# Binder substitutions against an archaeal cysteine-rich small domain-containing protein

Target sequence: MNVHVEEAVKYGKILGPNKDCSYYPCHFDGQDCTWCFCPFFPCKDNVTGGRLTKGRLSGDLVWSCENCSWIHKPEVASFVLRKMLGVIGKSEPTHSQLLGIREEVLKAYPP

Starting minibinder: QYLKRLKKIKKLAEKEFKKNENNKRVKRAKKIVEFLLARKISDEALDQLLQIVDQFKPGDKHSLHKLESFARSYGYKDLQ

The predicted pose of the binder on its target:
């Protein structure tokens, strides 16, 4: 679990914009950065803006979330944290469990 | 599987690193990739690392920053 997620879990709230990051804003001004590396990667679902792109070095198709702004919306990010708090306290969630959470969040907050 | 992804990341990184071995950004990227691959990270994290490495350009400061940010999220603190 990355250090940004650990901090959000510890204080029970999303981290908000990371203005100390020289890459900020990578999606939009005011974005939440708790899920900078999306916990659902690779979701392989283009409904939130992800897509297969051609890898520069390999030429193979690789999943990219560059155009996914959905998870960085504060209301979405906050709901994701709420769901994550329900599963983190026992053991590391599986990717299948994480995709299940993603479906719950999509239902509540369609892109 | 994990070993297949690991092998592909090493192959792509070595190709790019050897091509530009004297470039400052390439040297830093090499250190970061070595740090990440020395750790046990999930299959999904390896897929994300593969995507980041596959998009890396020595002349693009933003591609290095993405690799640095990923490494930082796993405890990398040596940014030279």
């Amino acid at each position: 679990m990355n250090v940004h997620v650990e901090e959000a879990v510890k204080y029970g709230k999303i981290l908000g914009p990371n203005k100390d990051c020289s890459y900020y804003p990578c999606h939009f001004d005011g974005q939440d950065c708790t899920w900078c590396f999306c916990p659902f990667f690779p979701c392989k679902d283009n409904v939130t803006g992800g897509r297969l792109t051609k890898g520069r070095l390999s030429g193979d198709l690789v999943w990219s979330c560059e155009n996914c702004s959905w998870i960085h919306k504060p209301e979405v990010a906050s709901f994701v944290l709420r769901k994550m708090l329900g599963v983190i306290g026992k053991s590391e969630p599986t990717h299948s469990q994480l995709l299940g959470i993603r479906e719950e969040v999509l239902k509540a907050y369609p892109p | 599987q994990y070993l297949k992804r690991l092998k592909k990341i090493k192959k792509l990184a070595e190709k790019e690193f050897k091509k530009n071995e004297n470039n400052k950004r390439v040297k830093r990227a090499k250190k970061i990739v070595e740090f990440l691959l020395a750790r046990k990270i999930s299959d999904e994290a390896l897929d994300q690392l593969l995507q980041i490495v596959d998009q890396f350009k020595p002349g693009d400061k933003h591609s290095l920053h993405k690799l640095e940010s990923f490494a930082r999220s796993y405890g990398y603190k040596d940014l030279q």

All structures and binding outcomes described here were obtained by prediction, and none was measured.

## Helix 3 and the surrounding contacts

With isoleucine in place of Lys8 and proline in place of Asp54, the predicted affinity of the binder moved sharply downward. Lys8 had formed a salt bridge with target Asp60, while Asp54 had hydrogen-bonded to the target backbone from Arg56 to Ser58 and to the Ser58 side chain. Proline has neither a carboxylate nor a backbone NH for such bonds, although either substitution could have been responsible. The variant could not be placed reliably, and the starting design remained the template, the best design so far.

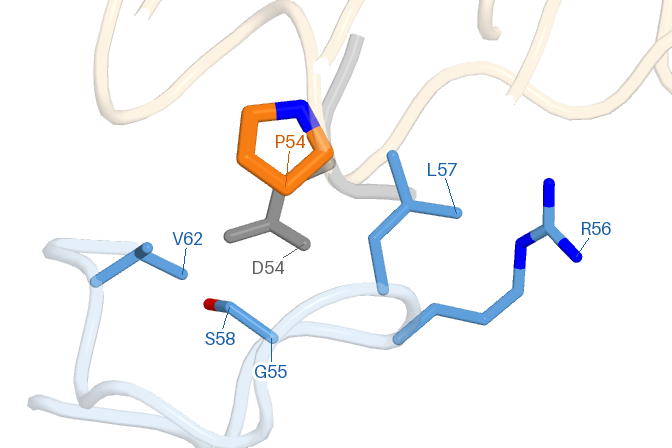
Proline (orange) in place of Asp54 (gray), with target Gly55 to Ser58 and Val62 (blue). Throughout, dashed lines are the polar contacts of just the one model drawn; some don't hold up in repeat predictions, and the text doesn't count them.

Modelling suggested that glycine in place of Asp47, isoleucine in place of Asp54 and threonine in place of Ser73 left affinity far lower than before. No dependable complex emerged. Asp47 had only grazed target Phe41, whereas Ser73 had rested against target Asn2 and shared a backbone hydrogen bond with target Val3. Losing the Asp54 carboxylate was one plausible cause, though glycine may also have loosened helix 3.

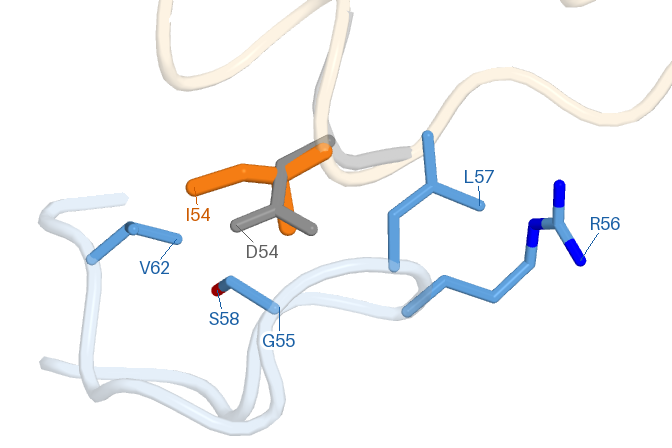
Isoleucine in place of Asp54, overlaid on the template's pose, with target Gly55 to Ser58 and Val62.

Tyrosine in place of Asp54, on its own, seemed to hurt predicted binding severely. This substitution sufficed to leave the binder without a convincing position. A compact carboxylate can accept several hydrogen bonds from a loop, an arrangement that a bulky aromatic ring probably could not reproduce.

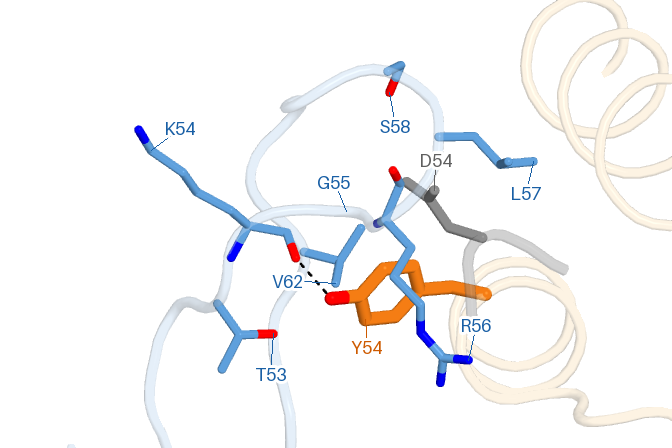
Tyrosine in place of Asp54, with target Thr53 to Ser58 and Val62.

Given tyrosine in place of Glu44, the binder was predicted to bind much as before. Glutamate had brushed target Phe41 and His95; tyrosine lay against target Pro42 and His95, and binder Asp47 settled onto target Phe41. The added packing brought no evident advantage, and the template was kept.

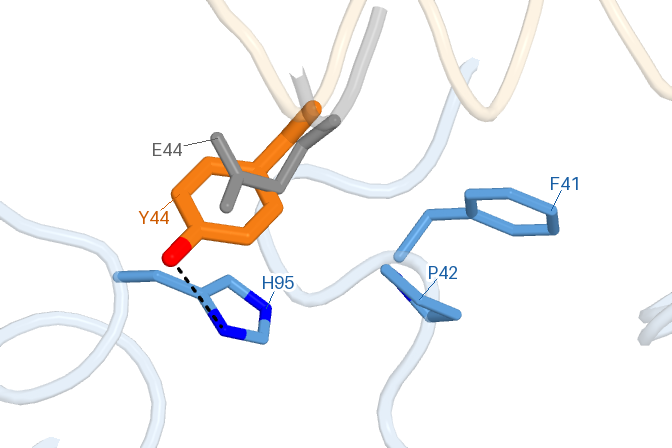
Tyrosine in place of Glu44, with target Phe41, Pro42 and His95.

Binding was computed for tyrosine in place of Ile52, methionine in place of Asp54 and glutamate in place of Phe70, which together hurt it greatly. The variant's placement was uncertain. Phe70 had packed against target Phe37, which Ile52 touched lightly. A charge beside that ring was probably unfavorable, but the loss of Asp54 might have sufficed.

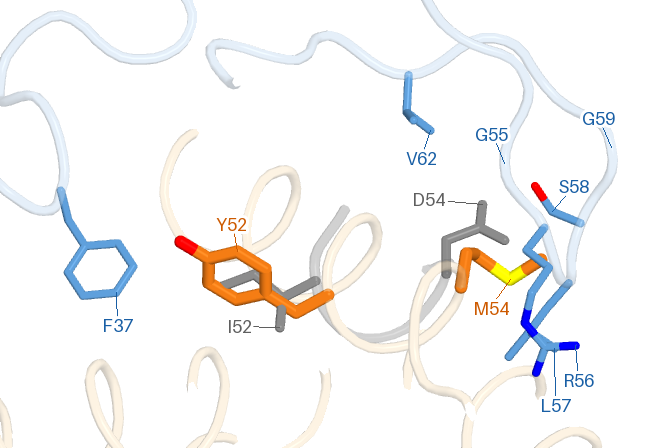
Methionine in place of Asp54 and tyrosine in place of Ile52, overlaid on the template's pose, with target Phe37, Gly55 to Gly59 and Val62.

With proline in place of Glu44, predicted affinity scarcely moved, and the template stood. Proline kept the same marginal contact with target Phe41 and His95, suggesting that the glutamate had contributed little.

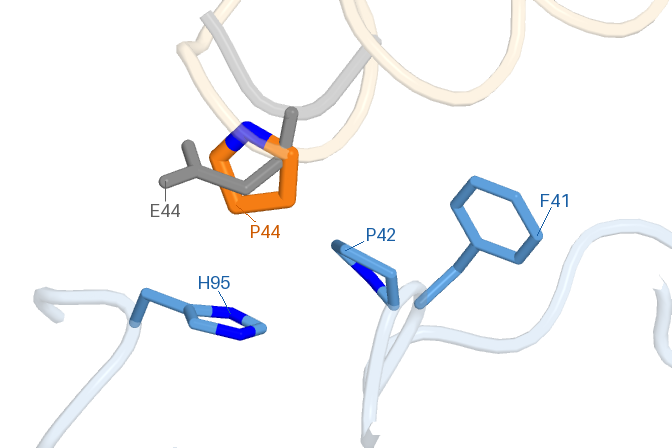
Proline in place of Glu44, with target Phe41, Pro42 and His95.

The model suggested that lysine in place of Asp47, tryptophan in place of Ile52 and tyrosine in place of Phe56 left affinity much lower. Despite retaining Asp54, the variant found no reliable binding mode. Asp47 and Ile52 had skimmed target Phe41 and Phe37, respectively, and the Phe56 backbone had bonded to target Arg56. The larger rings may have crowded the interface or the binder's core, but no substitution was isolated.

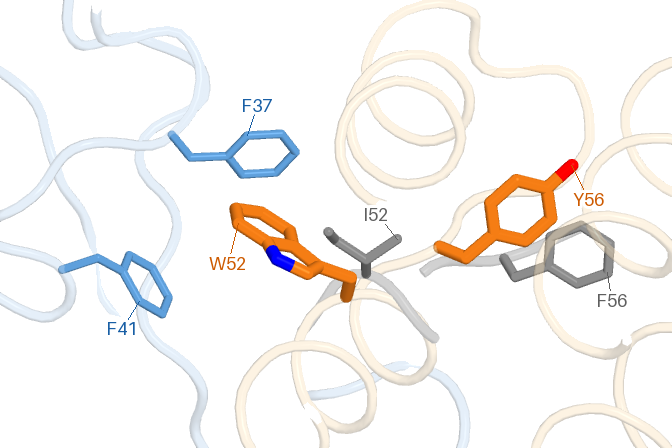
Tryptophan in place of Ile52 and tyrosine in place of Phe56, with target Phe37 and Phe41.

Glutamine in place of Glu44 seemed to help predicted binding. It packed against target Phe41 and hydrogen-bonded to the backbone of target Cys38 and Phe41. Unlike a carboxylate, an amide can donate to backbone carbonyls, which may explain a gain that neither tyrosine nor proline had produced. Binder Asp47 also met target Phe41, and the binder's His62 backbone bonded to target Tyr23. This variant became the template.

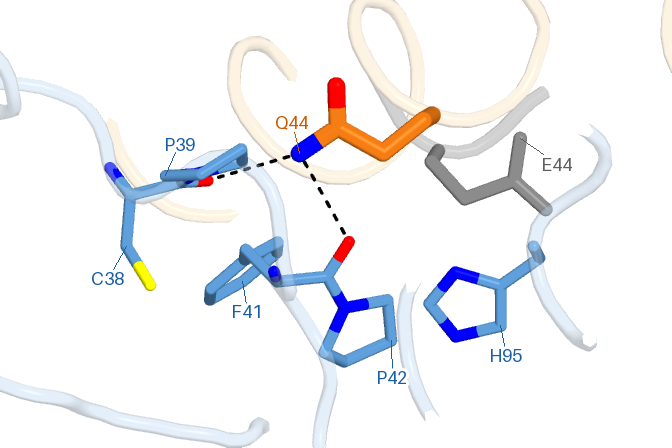
Glutamine in place of Glu44, with target Cys38, Pro39, Phe41, Pro42 and His95.

## Helix 4 and the target's aromatic patch

Carrying glutamate in place of Gln55, valine in place of Phe70 and phenylalanine in place of Ser73, the binder was expected to bind far less readily. No trustworthy arrangement was obtained. Glutamate could have broken the bond from Gln55 to the backbone of target Lys54, valine may have fallen short of target Phe37, and phenylalanine may have crowded target Asn2 and Val3. These possibilities could not be separated.

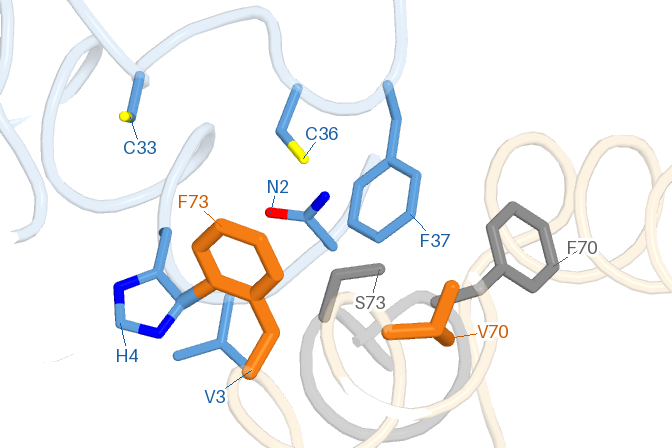
Phenylalanine in place of Ser73 and valine in place of Phe70, with target Asn2 to His4, Cys33, Cys36 and Phe37.

Binding was modelled for aspartate in place of Lys57 and histidine in place of Lys66, which jointly helped it. Lys57 had lain against the similarly charged target Arg56; aspartate kept that contact and added a salt bridge. Lys66 had hardly reached target Phe37, whereas histidine packed against both that ring and target Phe41.

Elsewhere, binder Gln44 traded its bonds to the target backbone for packing against target His95, and Asp47 withdrew from target Phe41. Binder Gln48 bonded to the backbone of target Phe41, and Gln51 met target Pro42. Charge pairing and ring packing may both have contributed, and both substitutions entered the template.

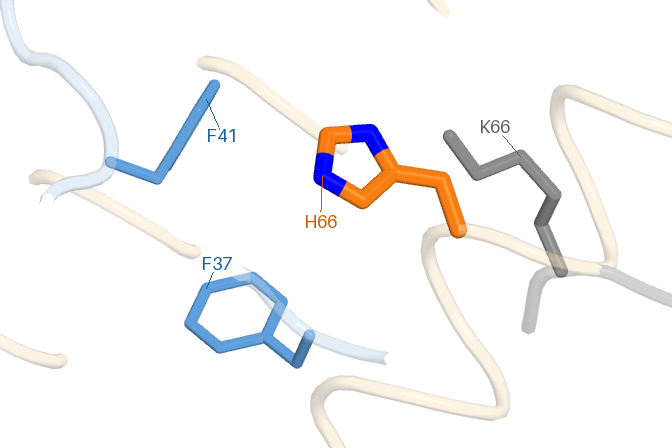
Histidine in place of Lys66, with target Phe37 and Phe41.

## Helix 1 and the loop after helix 3

With arginine in place of Lys18, computed affinity stayed about level. Neither side chain made lasting contact with the target, and the substitution was not retained.

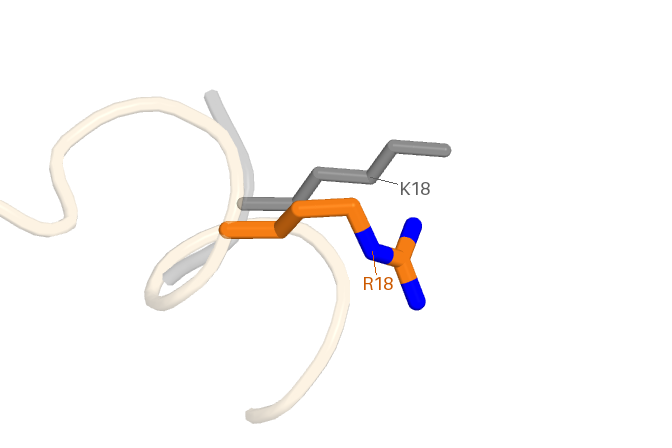
Arginine in place of Lys18, with no target residue near enough to draw.

Modelling indicated that asparagine in place of Pro58 left affinity far below the template's. Proline had only brushed target Arg56, and asparagine held no persistent contact. Binder Leu12 lost its packing against target Ser58, while binder Asp60 approached the similarly charged target Glu66. Proline's rigidity may therefore have held the loop in a useful shape.

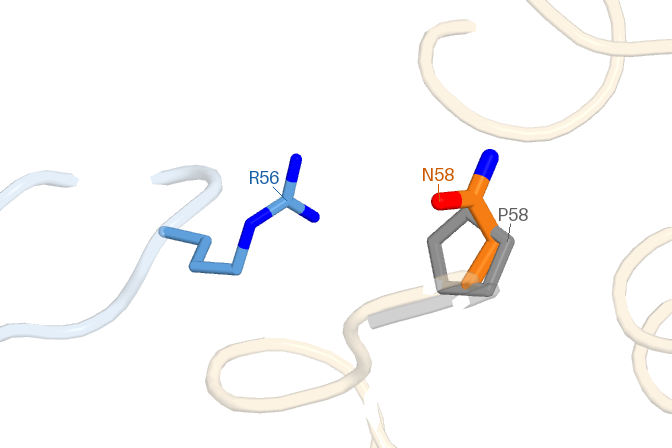
Asparagine in place of Pro58, with target Arg56.

Valine in place of Phe56 appeared to hurt predicted binding. The backbone bond to target Arg56 survived, and binder Gln55 and His62 gained packing against target Ser64 and Glu66, respectively. However, Gln44 no longer packed against target His95, and binder Asp60 again neared target Glu66. The phenyl ring perhaps supported the loop from within the binder.

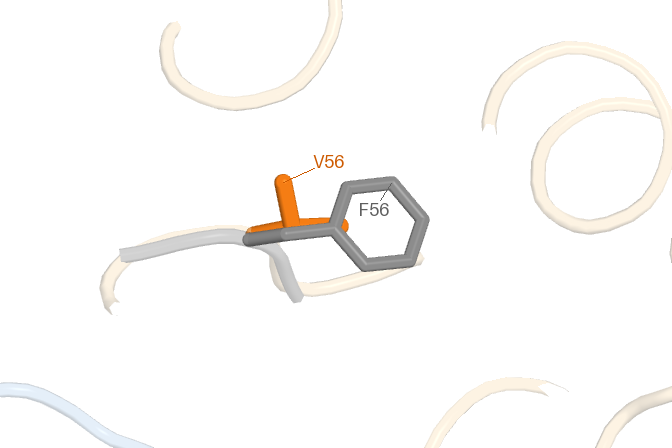
Valine in place of Phe56, with no target residue near enough to draw.

Given glutamine in place of Glu16, the binder was predicted to bind less readily. Packing against target Leu57 persisted, but the salt bridge to target Arg56 disappeared, implying that the charge mattered. The contacts of binder Gln44, Gln48 and Gln51 also reverted toward their earlier pattern. The template was unchanged.

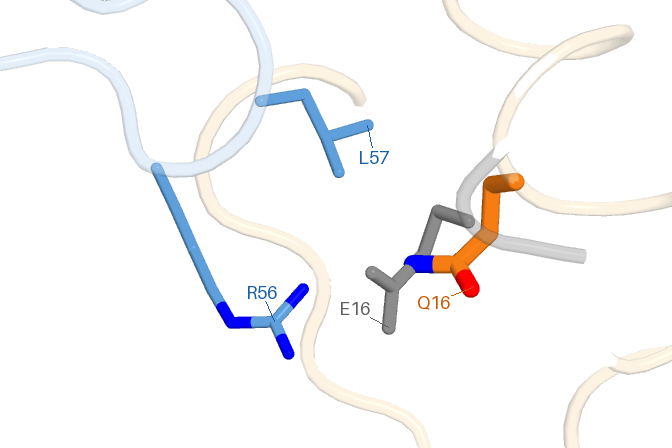
Glutamine in place of Glu16, with target Arg56 and Leu57.

## The margins of the interface

Binding was computed for glutamine in place of Tyr74, which helped it. Neither residue engaged the target consistently, although neighboring Ser73 gained packing against target Phe37. The effect may have been indirect, and the contacts did not fully explain it. Gln74 was carried into the template.

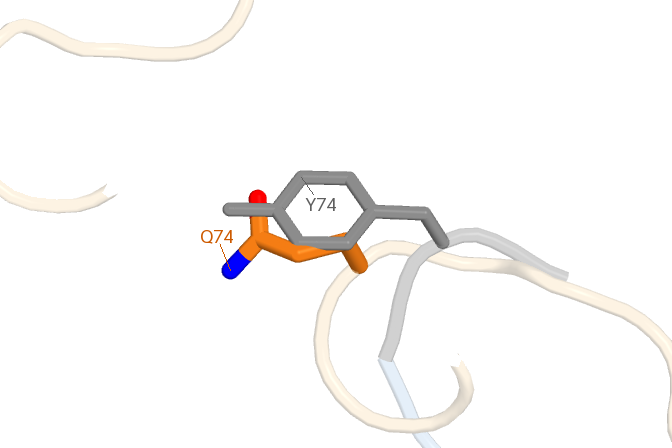
Glutamine in place of Tyr74, with no target residue near enough to draw.

With histidine in place of Gln44, serine in place of Asp47 and asparagine in place of Asp60, the binder's predicted affinity moved upward. Histidine kept the packing against target His95 but lost glutamine's hydrogen bond to it, and serine gave up a faint contact with target Pro42. Binder Asp60 had lacked a regular partner, whereas asparagine hydrogen-bonded to target Glu66, against which binder His62 now packed. A neutral amide plausibly suited that acidic neighbor, although the gain could be assigned only to the three substitutions together. All were kept.

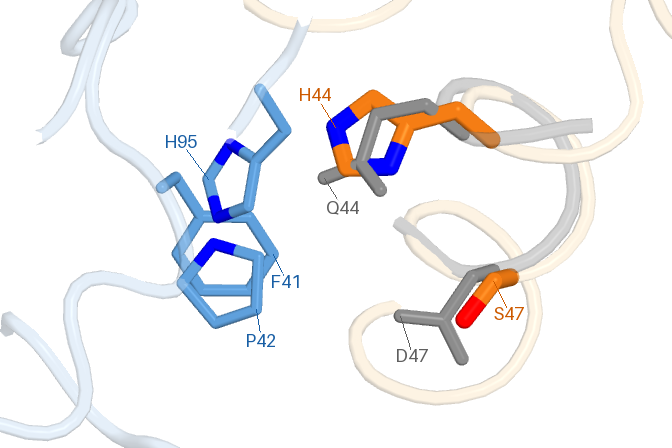
Histidine in place of Gln44 and serine in place of Asp47, with target Phe41, Pro42 and His95.

## The interface as a whole

The best design combined His44, Ser47, Asp57, Asn60, His66 and Gln74. It was predicted to bind far better than the starting design, through a confidently modelled interface.

Final sequence: QYLKRLKKIKKLAEKEFKKNENNKRVKRAKKIVEFLLARKISDHALSQLLQIVDQFDPGNKHSLHHLESFARSQGYKDLQ

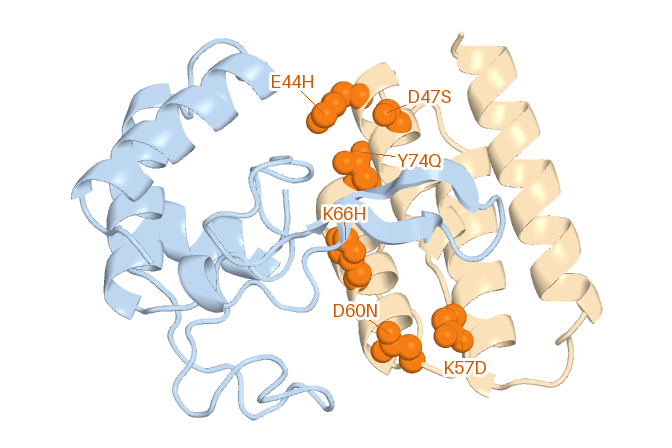
The final complex, with the target pale blue, the binder pale orange and side chains that differ from the start as orange spheres.

The predictions favored aspartate at binder position 54, hydrogen-bonded to the target loop from Arg56 to Ser58, and acidic side chains at positions 16 and 57 to pair with target Arg56. Binder Leu12 packed against the same loop, and Lys8 paired with target Asp60. Target Phe37 and Phe41 were best covered by rings and uncharged side chains, including binder Gln48, Ile52, His66, Phe70 and Ser73. At the margins, the preferred designs carried glutamine or histidine at position 44, asparagine at 60 and glutamine at 74.

The predictions argued against replacing binder Asp54 or Pro58, shrinking Phe56 or neutralizing Glu16. Large aromatics at positions 52 and 73, and a small or charged residue at 70, also appeared best avoided, although these were seen only alongside other substitutions.